A minibinder for the DUF3168 domain-containing protein of Tenacibaculum soleae

How do you cover a surface where greasy side chains sit right beside charged ones? A binder has to bury the hydrocarbon while leaving each charge with water or a partner. That is our problem on this helix and its neighboring strands in the DUF3168 domain-containing protein of Tenacibaculum soleae. Every structure and binding effect I describe is a computational prediction, not a measurement.

Here is the target: MFTEFSTQVNTDLRSVTNLTALLSKGVDGVRPLMAEAEDGDNLVVYRVKNNGLATKDYAQEWQLVVTCWATTYNTAVQIADAVIIGLLEYRKYRFVGGEPQFNEQGQIYTELIFNILK

And here is our starting binder, 72 residues long: DDEDELDDDSMEALFRYLARRIRRFLEQGGDDDDDDGRAARESFLALVRRIFRRASDKFRDSLDEFLEEVSQ

Predicted starting complex, target first:
């Protein structure tokens, strides 16, 4: 189930042409889990996680976290907007929130959260 | 003839995101008239128009007011 959601997210994000056109490496700028040094300046990193409910027996809400990295704020928010517009075309994603942030190195990113519906 | 409407929780989350985008723009002084700033504004407007297309009627007046403020 985790691997299945992660594979589908990869496919869905790579299908968003307006997003991949903004990335330094195009479709290869859609990366699982963490960025690597060779990924370029403009990329998205995604991860799929469970909400961490107390019981294993409940149907779990799965979340998609997309981190949109760029060298400027204006580019980072363009990437984020493209992700939101593109993923809203799929009925399985519901937008939870997004927030522009800076890391300790001063790099700019926007973190987006979607719920994944079954 | 309408697409599936966004649910109320998704609409509220999208409005919070839009409000954060506007607040950040105002904190920066609104001086981004270069190509990069214009592209970011056009991107933001495209997002708002996409949300408007799927918004239920109870959110449409709020979106109309928002679009008018952004057009200044």
């Amino acid at each position: 189930m985790f691997t299945e959601f992660s594979t589908q997210v990869n496919t869905d994000l790579r299908s968003v042409t307006n997003l991949t056109a903004l990335l330094s490496k195009g479709v290869d700028g859609v990366r699982p889990l963490m960025a690597e040094a060779e990924d370029g300046d403009n990329l998205v990193v995604y991860r799929v996680k469970n909400n961490g409910l107390a019981t294993k027996d409940y149907a779990q809400e799965w979340q998609l976290v997309v981190t949109c990295w760029a060298t400027t704020y204006n580019t980072a928010v363009q990437i984020a907007d493209a992700v939101i517009i593109g993923l809203l075309e799929y009925r399985k994603y519901r937008f939870v929130g997004g927030e522009p942030q800076f890391n300790e190195q001063g790099q700019i990113y926007t973190e987006l959260i979607f719920n994944i519906l079954k | 003839d309408d697409e599936d409407e966004l649910d109320d929780d998704s609409m509220e989350a999208l409005f919070r995101y839009l409000a954060r985008r506007i607040r950040r723009f105002l904190e920066q002084g609104g001086d981004d008239d270069d190509d990069d700033g214009r592209a970011a504004r056009e991107s933001f407007l495209a997002l708002v128009r996409r949300i408007f297309r799927r918004a239920s009627d109870k959110f449409r007046d709020s979106l109309d007011e928002f679009l008018e403020e952004v057009s200044q």

The binder's first helix runs across target Phe95, Ile84 and Asp81, while its second follows the target helix from Asn74 to Glu89. We compare each design with the best so far, which I call the reference.

We begin with Tyr17Arg and Arg21Ala, and the complex is predicted to be far weaker than the reference. Both sit in the first helix. Tyr17 hydrogen-bonds to target Asp81 and lies against Ile84, Phe95 and Gly98, while Arg21 touches Val77 and forms a salt bridge with Asp81. The variant has no reliable placement, perhaps because it gives up a ring and both of these bonds at once.

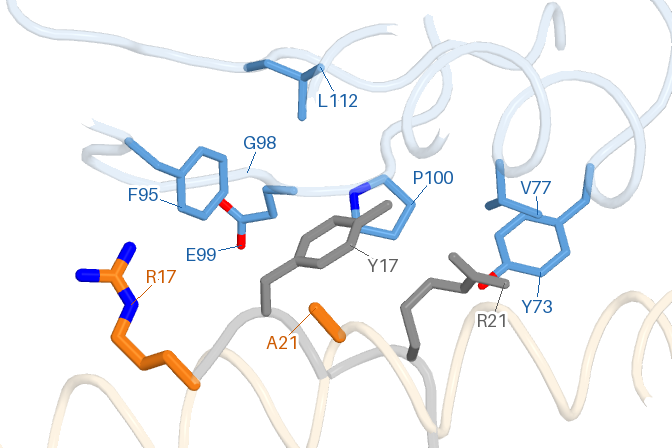
Tyr17Arg and Arg21Ala, overlaid on the earlier pose near target Val77 and Phe95, with old side chains gray, new ones orange and target residues blue. These views use one predicted model apiece and draw its polar contacts as dashes; the text goes by what most predictions agree on, which may be fewer bonds.

If we introduce Leu6Phe, Ser10Glu and Ala46Arg, the target is predicted to find a tighter partner. Phe6, in the opening loop, rests on target Leu88, which leucine only grazed. Glu10 reaches further than serine, lying against target Arg94 and Phe95 and hydrogen-bonding to the Phe95 backbone. Position 46 still just brushes target Ile85, and binder Arg54 now meets target Arg91 despite their like charges. Better coverage plausibly explains the gain, and this becomes the reference.

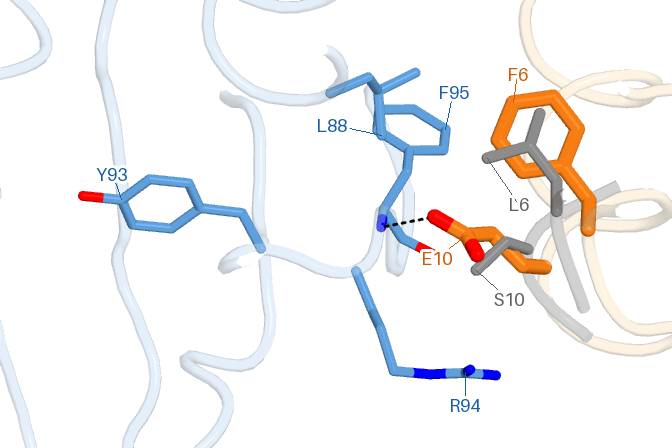
Ser10Glu and Leu6Phe beside target Leu88, Arg94 and Phe95.

Between the reference and a design with Asp36Asn and Phe44His, the predicted better binder is the reference, by far. In the second helix, Asn36 keeps its contact with target Asn74 and adds a hydrogen bond from its backbone. Position 44 hardly reaches target Asp81 either way. Binder Tyr17 gains a contact with target Leu112 but loses its bond to Asp81, which may be the costly change.

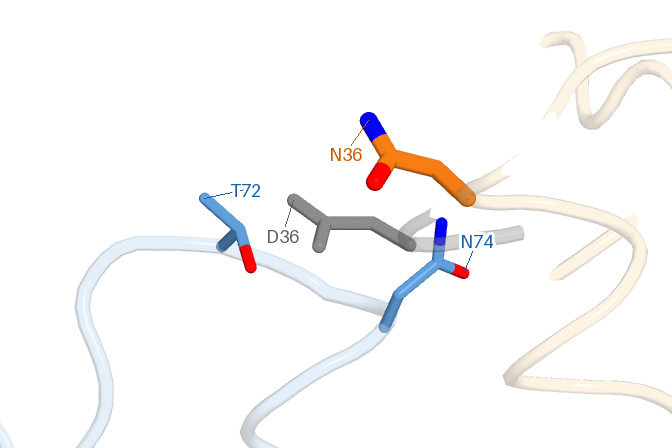
Asp36Asn near target Thr72 and Asn74.

With Gly37Leu, Ser43Ala and Arg50Val, all in the second helix, the modelled complex is tighter than the reference. Leu37 covers target Asn74, which glycine scarcely reached. Ala43 stays against target Gln78 but gives up serine's hydrogen bond to Asp81, and Val50 stays on Ile85 without arginine's salt bridge to Glu89. Binder Gln28 also gains a hydrogen bond to target Asn74. So two polar links appear dispensable in this combination, and we carry all three replacements forward.

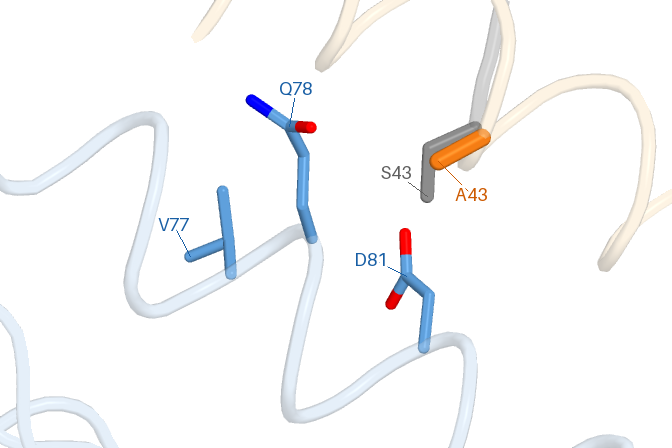
Ser43Ala beside target Val77, Gln78 and Asp81.

Put in Arg24Lys and Leu47Asp, and we expect a much looser partner. Arg24 lay against target Tyr73, and Leu47, in the second helix, against Asp81, Ile84 and Ile85. The variant finds no dependable pose. I suspect the aspartate, which would put a negative charge beside another and against two hydrophobic side chains.

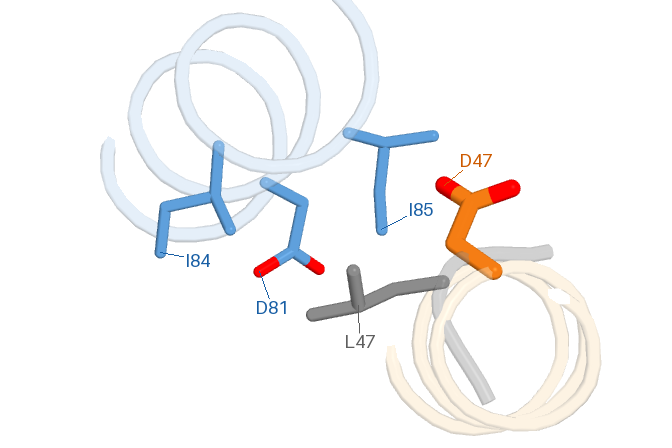
Leu47Asp by target Asp81, Ile84 and Ile85.

Set Tyr17Ala with Leu47Arg against the reference, and the prediction strongly favors the reference. Again the pose is uncertain. Alanine cannot supply the tyrosine's ring or hydroxyl, and arginine brings charge where leucine met the target's isoleucines. Either could be responsible.

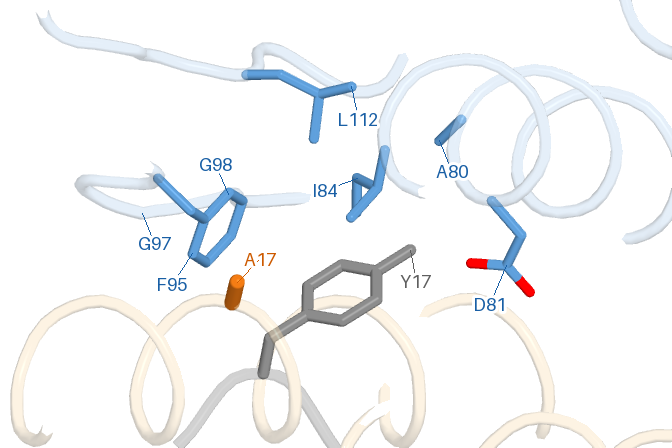
Tyr17Ala, overlaid on the earlier pose near target Asp81, Ile84 and Phe95.

The complex carrying Leu14Tyr, Ala40Met and Arg46Thr is computed to be much weaker. Leu14 sat on target Phe95, Ala40 sat on Asn74, and Arg46 was peripheral. The first two replacements add bulk where the proteins already meet, so crowding is possible, but with no trustworthy pose we cannot check.

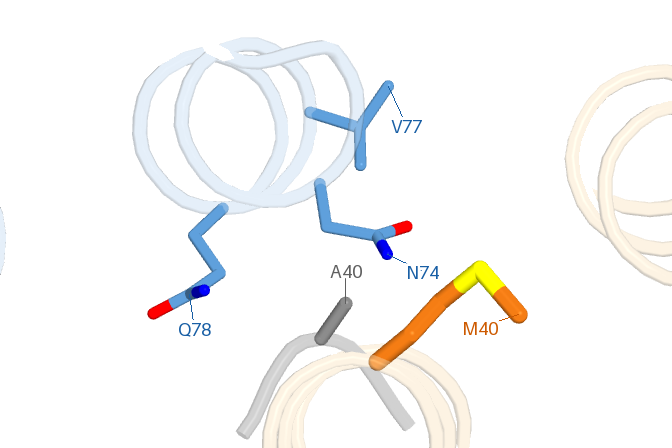
Ala40Met, overlaid on the earlier pose near target Asn74, Val77 and Gln78.

Given Asp4Leu, Glu10Pro and Leu14Asp, the target is expected to find a far looser partner, with no settled pose. Asp4 only skimmed target Arg91. Proline probably strains the first helix and cannot make glutamate's bond to the target backbone, while aspartate sets a charge where leucine met target Phe95.

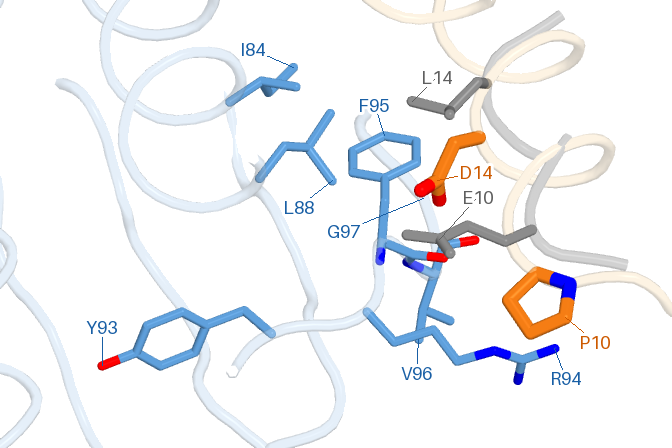
Glu10Pro and Leu14Asp, overlaid on the earlier pose near target Leu88, Arg94 and Phe95.

Now compare Leu14Val and Arg21Lys with the reference: the reference is predicted to bind far better. Yet Val14 still touches target Phe95, and Lys21 still meets Val77 and pairs with Asp81. The contacts do not explain a loss this large.

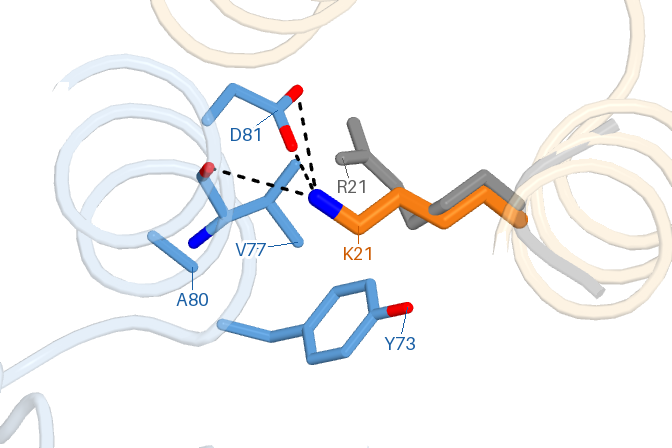
Arg21Lys near target Val77 and Asp81.

With Glu10Gln and Ala39Lys, the complex is modelled to be about as tight as the reference, which we keep. Gln10 preserves glutamate's contacts with target Arg94 and Phe95, including the hydrogen bond, and position 39 remains at the fringe of target Gln78. This suggests that reach and hydrogen bonding matter more than charge at position 10.

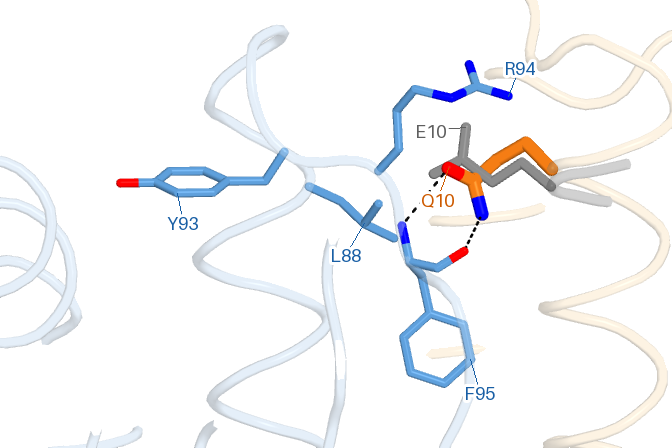
Glu10Gln beside target Arg94 and Phe95.

Introduce Phe6Ile and Leu47Met, and the predicted partner is much looser. Ile6 loses hold of target Leu88, while Met47 keeps leucine's three neighbors. Further off, binder Gln28 and Ala40 both let go of target Asn74. The lost ring may matter, or flexible methionine may seat the helix differently.

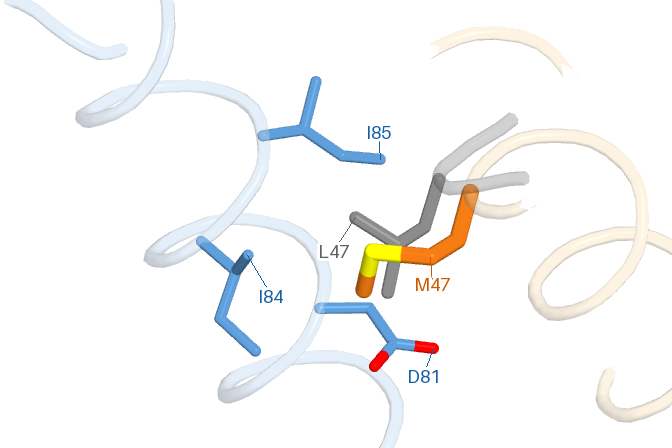
Leu47Met against target Asp81, Ile84 and Ile85.

Of the reference and a design with Glu10Tyr and Leu47Ala, the computed winner is the reference, by a wide margin. The variant cannot be placed with confidence. Alanine would leave the target's isoleucines poorly covered, and tyrosine is unlikely to reproduce glutamate's bond to the Phe95 backbone.

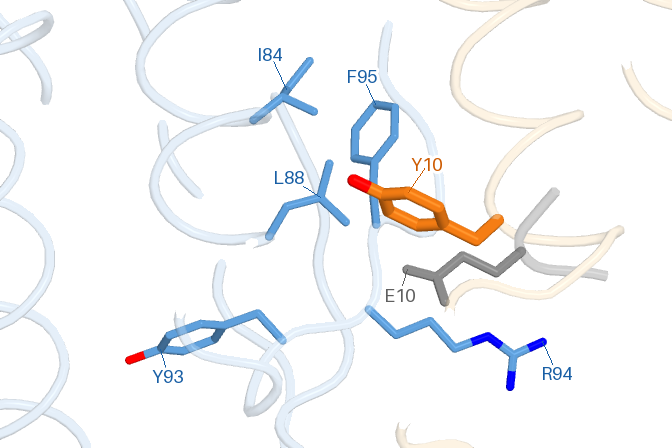
Glu10Tyr near target Leu88, Arg94 and Phe95.

The complex with Asp1Ser and Ala39Arg is predicted to be tighter, and this design becomes the reference. Position 1 makes no lasting target contact, position 39 still only grazes target Gln78, and binder Arg20 slips off target Glu99. Nothing in those contacts accounts for the gain.

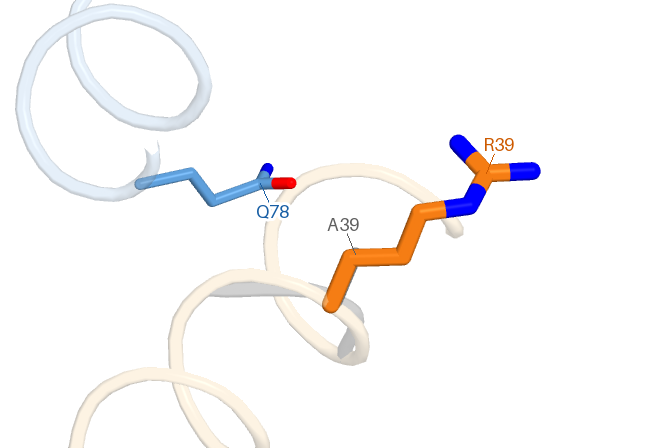
Ala39Arg near target Gln78.

If we make Arg39Ala and Glu65Arg, the target should find an essentially unchanged partner in the model. Position 39 stays marginal, position 65 in the third helix is off the interface, and binder Leu37 loses contact with target Asn74. The reference stands, though this makes it hard to credit Arg39 alone for the previous gain.

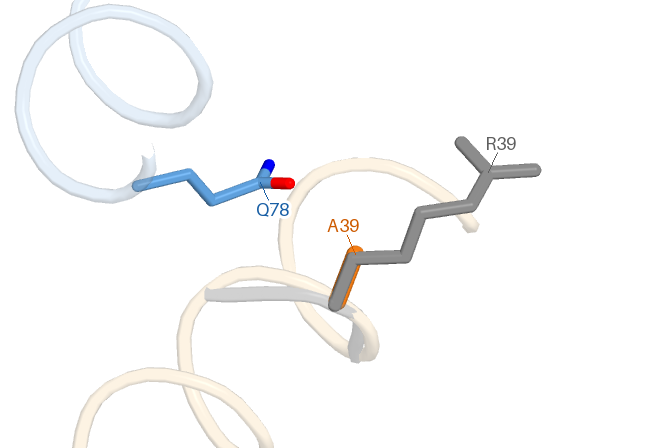
Arg39Ala near target Gln78.

Weigh Glu10Met and Ala40Lys against the reference, and the reference is predicted to be far better. Met10 keeps target Arg94 and Phe95 as neighbors and adds Leu88, but loses the hydrogen bond. Lys40 still meets target Asn74, yet binder Asp36, Leu37 and Ala43 each lose a contact, as if the longer side chain props the helix away.

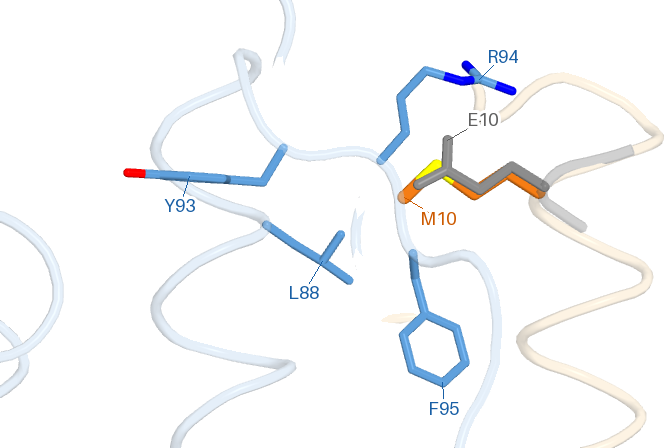
Glu10Met beside target Leu88, Arg94 and Phe95.

With Phe52Trp and Lys58Arg, the computed complex is tighter, and we keep both. Neither position, in the second and third helices respectively, holds a contact with the target, and binder Ala13 loses its contact with target Val96. The binder's own fold may benefit, but the interface offers no explanation.

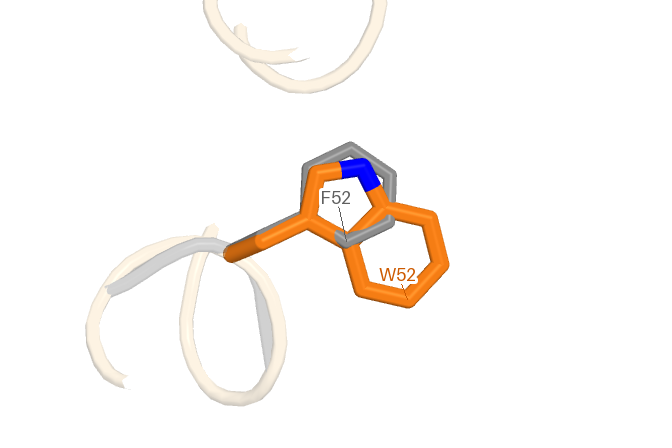
Phe52Trp, with no target residue close enough to be drawn.

That design is the best overall, with a confidently modelled interface and far better predicted binding than the start. It carries Asp1Ser, Leu6Phe, Ser10Glu, Gly37Leu, Ala39Arg, Ser43Ala, Ala46Arg, Arg50Val, Phe52Trp and Lys58Arg.

Here is its sequence: SDEDEFDDDEMEALFRYLARRIRRFLEQGGDDDDDDLRRAREAFLRLVRVIWRRASDRFRDSLDEFLEEVSQ

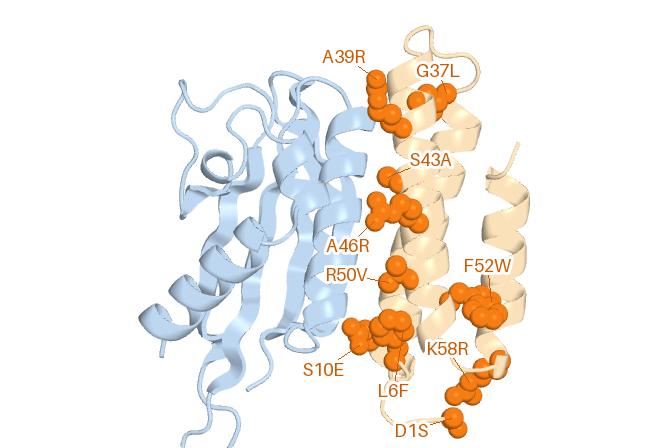
The whole final complex, with the target pale blue, the binder pale orange and side chains that differ from the start as orange spheres.

So what does this target want? Replacements always came in groups, so each preference is an inference. The predictions favor a hydrophobic center, with binder Leu14, Tyr17 and Leu47 covering target Phe95, Ile84 and Ile85, and with Tyr17 and Arg21 satisfying target Asp81. Around it, they favor an aromatic ring at binder position 6 for target Leu88, glutamate or glutamine at 10 for the Phe95 backbone, small side chains at 40 and 43, and valine at 50 for Ile85. Position 39 appears tolerant. They disfavor charge at 14 or 47, bulk at 40, and losing the hydrogen bonds from 10 or 17. Even conservative replacements deserve caution in the center, since every design that changed binder position 14, 17, 21 or 47 is predicted to bind far more weakly.